Tuning a minibinder against a Sphingomonas thermonuclease family protein

The target, possibly one domain of the protein: MLLGTVLHARCPAGEPIYGCRAVDGDTLRCGQERVRLLGIDAPEMPGHCRRGRRCVQGDPFISKARLEASLDRQMSIVRVGQDRYGRTLATVVGRHGDLSCWQLVGGVATYRPSWDNGSRVARVCKNLR

The starting binder, 82 residues long: MEKLSKEQKEELQEMIDTWKEIKEFAKKYGLPLSYDPDDYIEELEKVLNGKLPPDFIGEGAFEQFKRFRKKFRKLKKKIEKQ

Co-folded model of the target and the binder:
Amino acid sequence: MLLGTVLHARCPAGEPIYGCRAVDGDTLRCGQERVRLLGIDAPEMPGHCRRGRRCVQGDPFISKARLEASLDRQMSIVRVGQDRYGRTLATVVGRHGDLSCWQLVGGVATYRPSWDNGSRVARVCKNLR
Amino acid sequence: MEKLSKEQKEELQEMIDTWKEIKEFAKKYGLPLSYDPDDYIEELEKVLNGKLPPDFIGEGAFEQFKRFRKKFRKLKKKIEKQ
Repeated sequence: MLLGTVLHARCPAGEPIYGCRAVDGDTLRCGQERVRLLGIDAPEMPGHCRRGRRCVQGDPFISKARLEASLDRQMSIVRVGQDRYGRTLATVVGRHGDLSCWQLVGGVATYRPSWDNGSRVARVCKNLR
Repeated sequence: MEKLSKEQKEELQEMIDTWKEIKEFAKKYGLPLSYDPDDYIEELEKVLNGKLPPDFIGEGAFEQFKRFRKKFRKLKKKIEKQ
């Protein structure tokens, strides 16, 4: 019977992940795994701006520091794929909730709907500004 | 798939060398870093060595990097004068 708590299984709880640090405002490194947060584009660290795009405006060190402040020893990750650079595409929940949403609320990243893998960030981040 | 130009290789090497310089400078003077230069060196080396596609490094990346490098060199001169 599908009642109560089973209805919460719509989005399965993420897997545990440990030992993460922020590489920049939208990327974590967790041991050997590089995690690219869904749905956001943060200012790039020096020398890493994507080809054919204007770099996102802003201070990459401030964006990175904000992401770092949201990390816990153990976080929850939902992996949805890999990009062509071998990074894990995912949502991650840390100290202040979804990390992509945390960066958006702080004004240190830009929302990219086409990078949100079916609006995963938008569903939990009602104040996309 | 286009190969890196000679200019692009030189720019990549310059960025790598600068991150290495920052790493060694911080170690020499006991300066804490809020980032790990190895994270960036590793990615740049992969692009230089053909392990990542050239478009991983965006247009304007080197111009952004030069501004950062200028700030670092200014700090380095100040500390080395002490």

The site on the target centred on a loop running from Met45 through Pro46, Gly47, His48 and Cys49 to Arg50. Around it lay Arg21, Val23, Arg29, Arg34 and Arg87 on strands, Phe61 and Lys64 on a helix, and Arg84 and Tyr85 on another loop. Each trial mutated the binder template, meaning the best design so far. All structures and effects on binding came from computational prediction, and none was measured.

Trial 1 combined Glu42Leu, Leu44Val, Gly58Asn and Phe68Trp. On the target, Glu42 had paired with Arg29, Leu44 had touched His48, Gly58 had hydrogen-bonded to the Cys49 backbone, and Phe68 had rested on Pro46 and Phe61. With these introduced, predicted binding was far looser. No reliable pose emerged, and the lost salt bridge was only one possible cause.

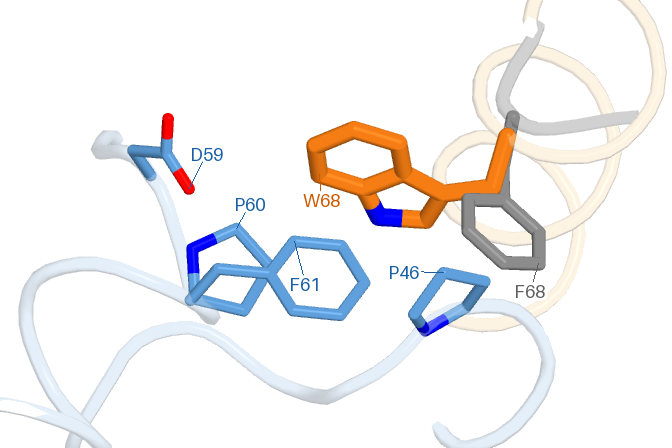
Phe68Trp overlaid on the earlier pose near target Pro46 and Phe61, with the old side chain gray, the new one orange and target residues blue. Throughout, dashed lines are the polar contacts of just the one model drawn; the text counts only contacts that most of the models share.

Trial 2 made the loop mutations Pro32Lys, Ser34Pro, Pro54Ala and Phe56Tyr. Neither original proline had a steady contact, Ser34's backbone had bonded to target Lys64, and Phe56 had engaged target Arg50 and Tyr85. Set against the template, the variant was predicted to be an equivalent binder, and was not kept. Pro34 retained the backbone bond, suggesting that serine's hydroxyl was dispensable. Tyr56 held Tyr85 but lost Arg50, and binder Lys46 came near the like-charged target Arg34.

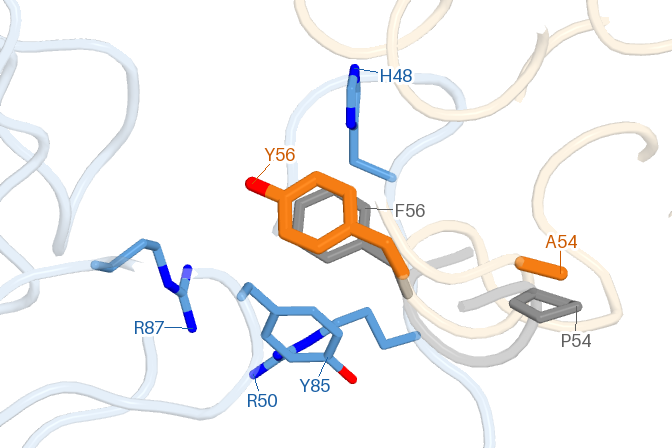
Phe56Tyr and Pro54Ala, with target His48, Arg50, Tyr85 and Arg87.

Trial 3 tested Tyr35Glu, at a loop residue that had lain against target Phe61. The variant probably bound far worse, according to the prediction, and could not be placed with confidence. Glutamate presumably brought a charge to a surface better suited to a ring.

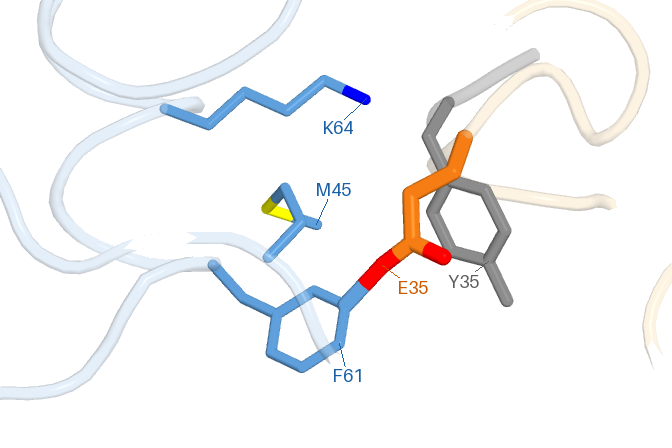
Tyr35Glu beside target Met45, Phe61 and Lys64.

Trial 4 brought together Ser34Gly, Tyr35Phe, Glu43Asp and Leu44Tyr. The first two positions had met target Lys64 and Phe61, respectively. In helix 2, Glu43 had paired with target Arg34 and, like Leu44, touched His48. These mutations gave tighter predicted binding, and the variant became the template.

Gly34 kept the backbone bond, and Phe35 touched both Phe61 and Lys64. Asp43 preserved the salt bridge while hydrogen-bonding to His48. Tyr44 lay against Gly47 and His48 and bonded to the backbone of Pro46 and Gly47. A closer polar fit to the central loop may explain the gain, though no one mutation could be credited.

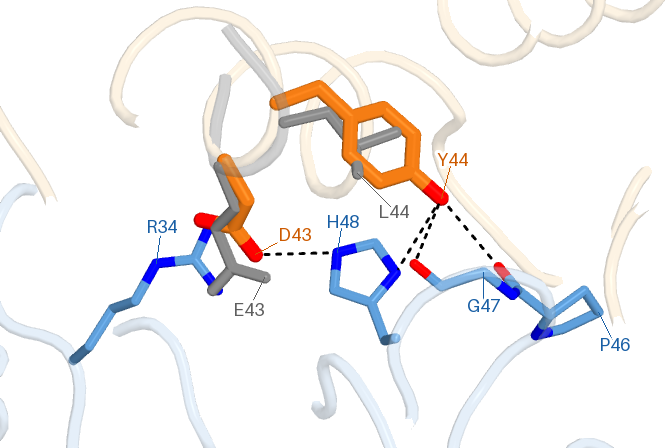
Glu43Asp and Leu44Tyr among target Arg34, Pro46, Gly47 and His48.

Trial 5 comprised Phe35Pro, Pro53Gly, Glu59Met and Ala61Val. Phe35 had covered target Phe61 and Lys64, Pro53 had met Tyr85, Glu59 had grazed Cys49, and Ala61 had sat against Gly47. The variant was computed to be a far weaker binder than the template, with no dependable pose. Losing the ring at 35, loosening the loop at 53 or crowding Gly47 could each have contributed.

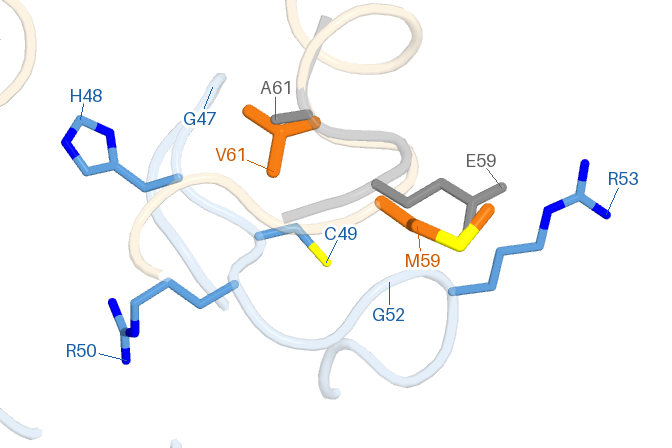
Ala61Val and Glu59Met overlaid on the earlier pose, along target Gly47 to Arg50.

Trial 6 tried Gly34Tyr, Tyr40Asp and Ala61Phe. Gly34 had bonded to target Lys64 and Ala61 had touched Gly47, while Tyr40, in helix 2, had bonded to the Val23 backbone and contacted Val23, Met45 and His48. The variant was expected to bind far worse, and its placement was uncertain. Two small residues had become bulky as Tyr40 lost its reach, so either crowding or lost packing was plausible.

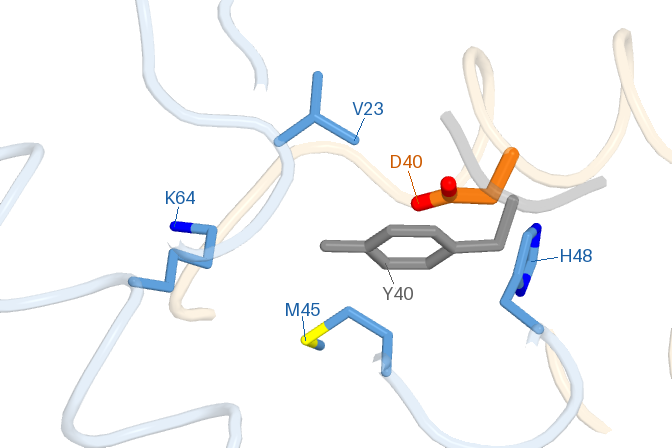
Tyr40Asp overlaid on the earlier pose, with target Val23, Met45 and His48.

Trial 7 introduced Leu52Glu, Phe56Tyr, Ile57Leu and Gln64Lys. Leu52 and Phe56 had leaned on target Tyr85, Ile57 on His48, and Gln64, in helix 3, had touched Pro46 and bonded to the backbone of Glu44 and Gly47. The result was far looser predicted binding and no trustworthy pose. Tyr56 had been tolerated in trial 2, which cast more suspicion on the others, particularly the new charges at 52 and 64.

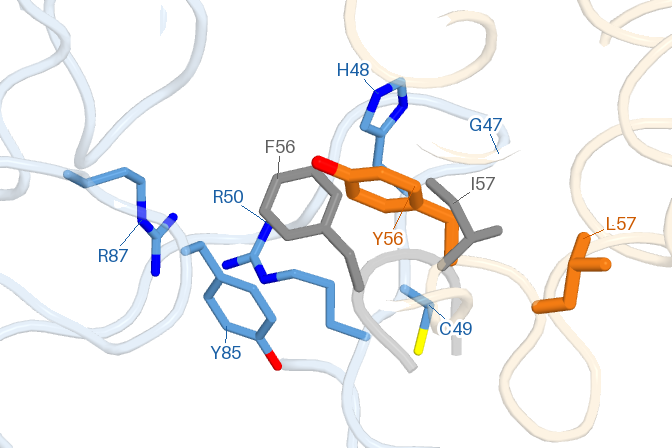
Phe56Tyr and Ile57Leu overlaid on the earlier pose, near target His48, Arg50 and Tyr85.

Trial 8 made Tyr40Asn alone, replacing the ring that had spanned target Val23, Met45 and His48. Against the template, this was a far weaker binder in the prediction. No convincing complex formed, suggesting that in this background the shorter amide could not make up for tyrosine's packing and its bond to Val23.

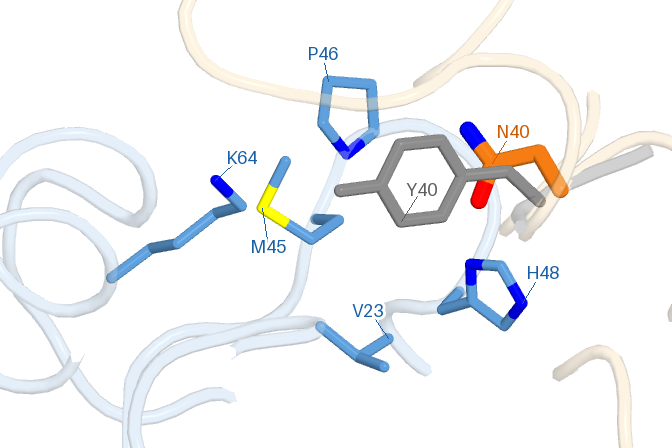
Tyr40Asn amid target Val23, Met45, Pro46 and His48.

Trial 9 grouped Tyr44Lys, Pro53Trp and Phe68Ile. Tyr44 had bonded to the target's central loop, Pro53 had touched Tyr85, and Phe68 had contacted Pro46 and Phe61. The variant probably bound far worse, as modelled, and had no settled pose. Lysine may have been unwelcome at an arginine-rich site, but the loss of two aromatic contacts and the added bulk at 53 were also candidates.

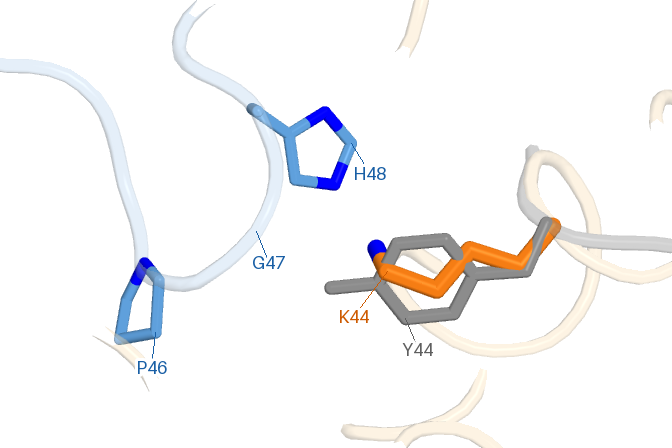
Tyr44Lys next to target Pro46, Gly47 and His48.

Trial 10 combined Phe35Glu, Asp39Gln and Ile57Asn. Phe35 had lain on target Phe61 and Lys64, and Ile57 on His48. Asp39, in helix 2, had formed salt bridges with target Arg21 and Arg29, touched Val23 and bonded through its backbone to Arg34. With these mutations, computed binding was far looser and the pose unresolved. Glutamate at 35 had been enough for that in trial 3, so the cost of neutralising Asp39 remained unknown.

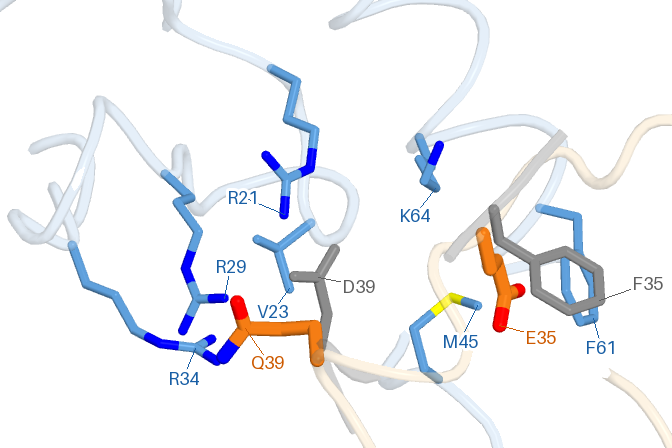
Phe35Glu and Asp39Gln overlaid on the earlier pose, with target Arg21, Arg29, Phe61 and Lys64.

Trial 11 tested Glu59Pro, in the loop before helix 3, where glutamate had only brushed target Cys49. The variant was predicted to be a stronger binder than the template and replaced it. Pro59 merely grazed target Arg50, so contacts did not explain the gain. Proline restricts the backbone, and may have steadied the loop in a shape suited to the target.

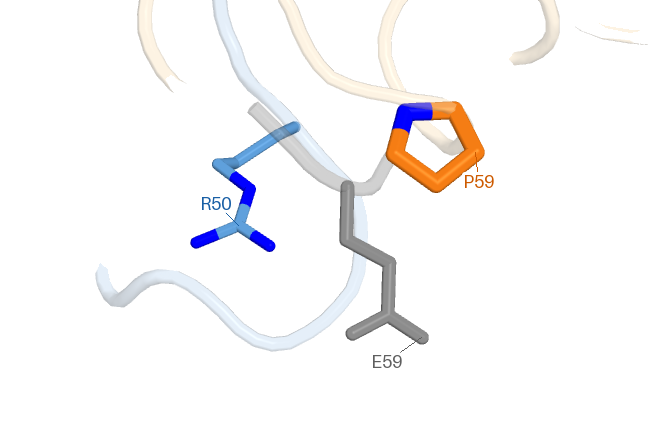
Glu59Pro beside target Arg50, with the old binder overlaid on the new pose.

Trial 12 made Pro54Ser, Gln64Ser and Leu75Phe. Only Gln64 had a steady contact, a hydrogen bond to the backbone of target Gly47. The variant was expected to bind far worse. Yet Ser64 kept that bond and the other two positions still made no lasting contact, leaving the drop unexplained at the interface. An effect on the binder's own fold was possible.

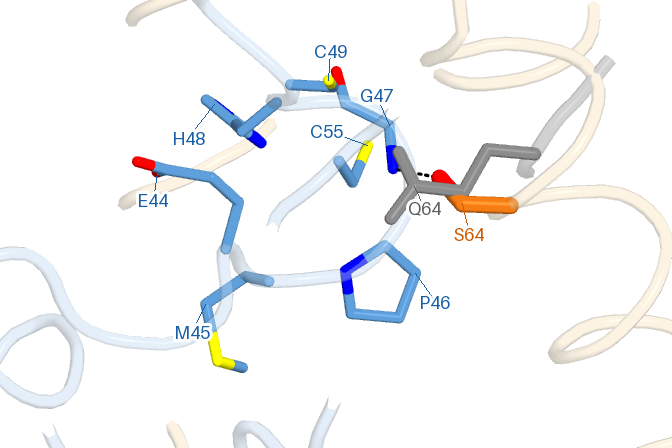
Gln64Ser beside the target loop from Glu44 to Cys49.

Trial 13 joined Glu7Lys, Tyr40Asn and Gln64Ser. Glu7, in helix 1, had no steady partner, Tyr40 had spanned target Val23, Met45 and His48, and Gln64 had bonded to Gly47. Introducing them gave tighter predicted binding, and all three were carried forward.

Lys7 made no lasting contact, Ser64 kept the Gly47 bond, and Asn40 now hydrogen-bonded to target His48 and the Pro46 backbone. Binder Phe35 reached Met45, Asp55 settled against Tyr85, and Phe56 gained a backbone bond to Arg50. Meanwhile binder Asp39 and Glu42 let go of target Arg34, and Tyr44 lost its bond to Pro46. The interface seemed to have resettled, with Phe35 and Asn40 sharing tyrosine's old job. Since Tyr40Asn had fared badly in trial 8, its value apparently depended on Pro59, Ser64, Lys7 or some combination.

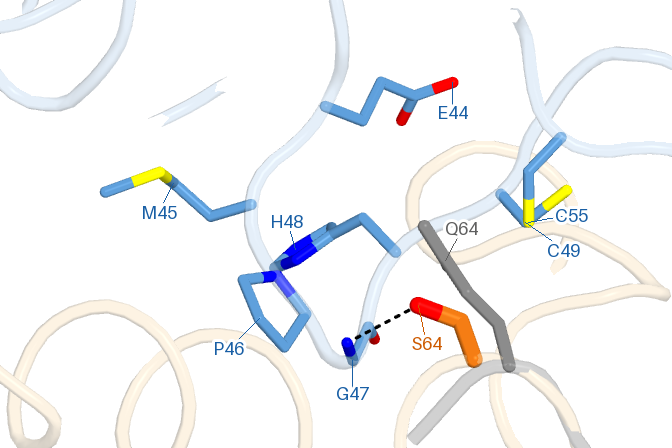
Gln64Ser with target Met45, Pro46, Gly47 and His48.

Trial 14 tried Glu42Val, Leu52Ala and Ile57Val. Glu42 had paired with target Arg29, Leu52 had touched Tyr85, and Ile57 had rested on His48 while bonding backbone to backbone with Cys49. Compared with the template, the variant was a far weaker binder by prediction, lacking a credible pose. Removing a charge while trimming two nonpolar contacts probably took away too much.

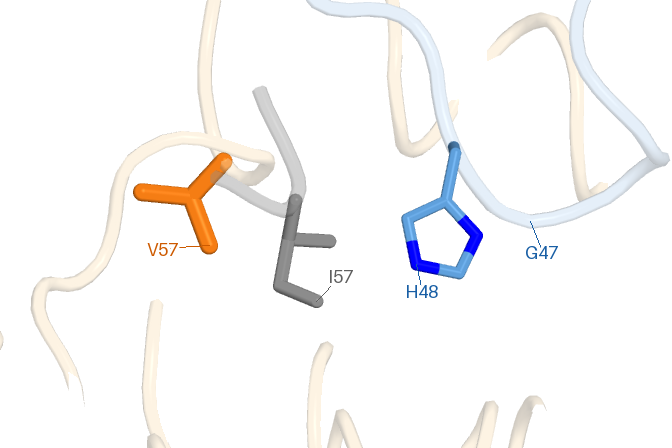
Ile57Val overlaid on the earlier pose, by target Gly47 and His48.

Trial 15 made the reversion Phe35Tyr, where phenylalanine had contacted target Met45, Phe61 and Lys64. The prediction was that it probably bound worse. Tyr35 kept Met45 and Phe61 but not Lys64. Binder Ala61 picked up target Gly47, while Asn40 lost its bond to the Pro46 backbone. The extra hydroxyl may have shifted the fit enough to disturb that bond.

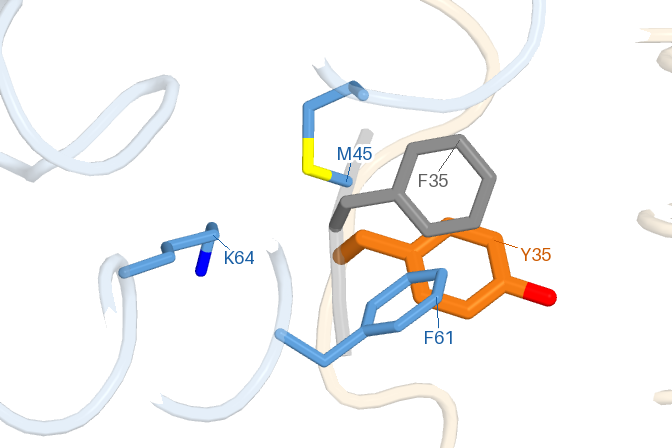
Phe35Tyr against target Met45, Phe61 and Lys64.

Trial 16 comprised Phe35Gln, Ile57Met and Ser64Tyr. Phe35 had occupied the target's Met45 and Phe61 patch, Ile57 had engaged His48 and Cys49, and Ser64 had bonded to Gly47. With these in place, modelled binding was far looser and no pose was secure. A polar residue at 35 was again suspect, and tyrosine may have been too bulky beside Gly47.

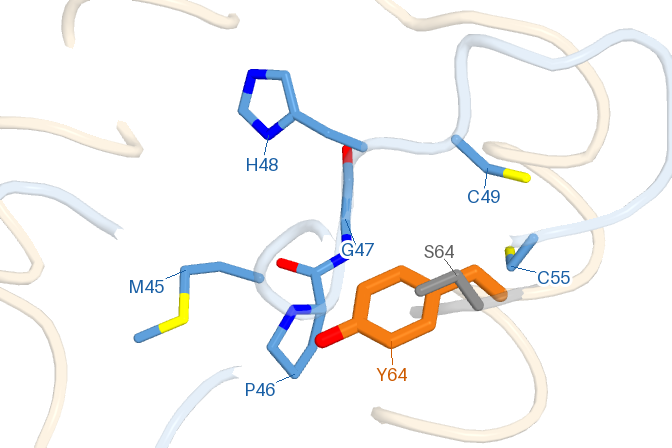
Ser64Tyr overlaid on the earlier pose, along target Met45 to Cys49.

Trial 17 introduced Phe35Leu, Glu42Ile and Tyr44Ile. Phe35 had covered the same patch, Glu42 had paired with target Arg29, and Tyr44 had both touched and bonded to Gly47. The variant was computed to be a far weaker binder than the template and could not be positioned reliably. Aliphatic side chains can supply neither the salt bridge nor tyrosine's hydrogen bond, so leucine at 35 could not be judged separately.

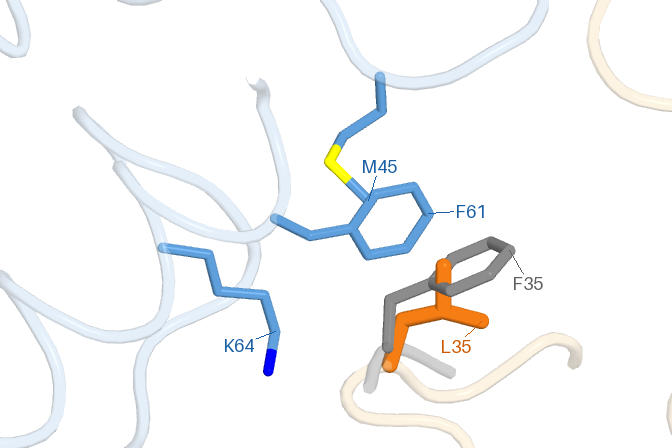
Phe35Leu facing target Met45, Phe61 and Lys64.

Trial 18 tested Asp43Leu, where aspartate had formed a salt bridge with target Arg34 and a hydrogen bond with His48. The variant was predicted to bind far worse, with no well-defined pose. Leucine is close in shape but nonpolar, so the carboxylate was most likely what mattered.

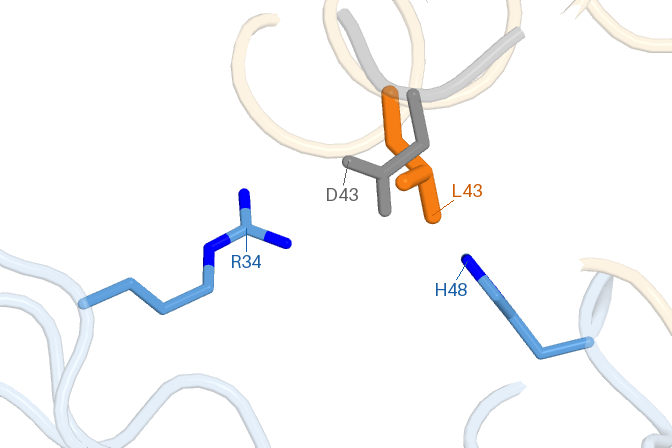
Asp43Leu overlaid on the earlier pose, with target Arg34 and His48.

Trial 19 combined Leu52Trp, Phe56Leu and Gly58Ala. Leu52 had touched target Tyr85, Phe56 had nestled among His48, Arg50, Tyr85 and Arg87, and Gly58 had skimmed Cys49 and Arg50. These gave far looser predicted binding, without a clear pose. A flat ring suits stacking with arginine and aromatic side chains, so losing Phe56 may have hurt, as might added bulk at 52 or 58.

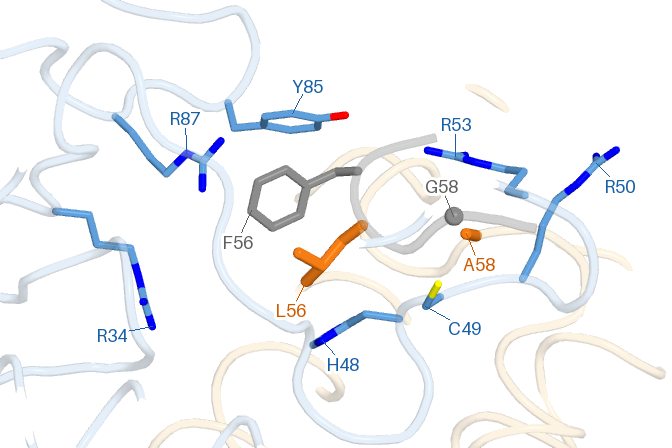
Phe56Leu and Gly58Ala near target His48, Arg50, Tyr85 and Arg87.

The best design was the one from trial 13: MEKLSKKQKEELQEMIDTWKEIKEFAKKYGLPLGFDPDDNIEDYEKVLNGKLPPDFIGPGAFESFKRFRKKFRKLKKKIEKQ

It carried Glu7Lys, Ser34Gly, Tyr35Phe, Tyr40Asn, Glu43Asp, Leu44Tyr, Glu59Pro and Gln64Ser. Its interface was modelled with confidence, and it was predicted to bind far better than the start.

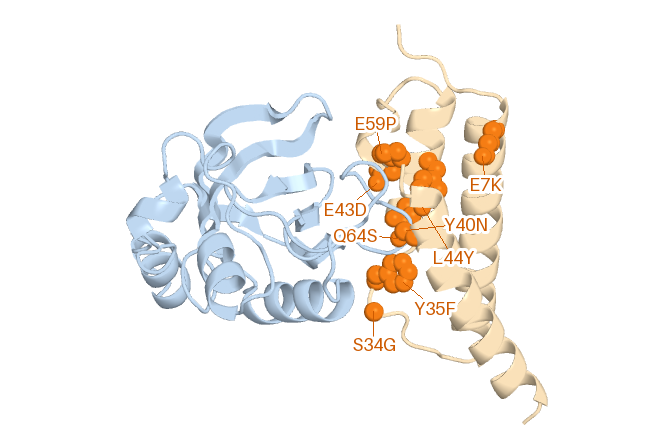
The final complex, with the target pale blue, the binder pale orange and side chains that differ from the start as orange spheres.

For this target, the predictions favored acids facing the arginines: binder Asp39 at Arg21 and Arg29, Glu42 at Arg29, Asp43 at Arg34, and Asp55 at Arg84. Only position 43 was tested alone. They also favored an aromatic ring at binder 35, with phenylalanine preferred over tyrosine, on target Met45, Phe61 and Lys64. Nonpolar packing came from binder Leu52, Pro53 and Phe56 around target Tyr85, Ile57 on His48, and Trp19 and Phe68 on Pro46.

The target's central loop was best served by hydrogen bonds, from the side chains of binder Asn40, Asp43, Tyr44 and Ser64 and from the backbone of residues 56, 57 and 60, with proline favored at 59. The clearest things to avoid were glutamate at 35, a nonpolar residue at 43, and shortening Tyr40 without the supporting mutations. Larger residues at 58, 61 and 64 also accompanied poor predictions, though always alongside other changes.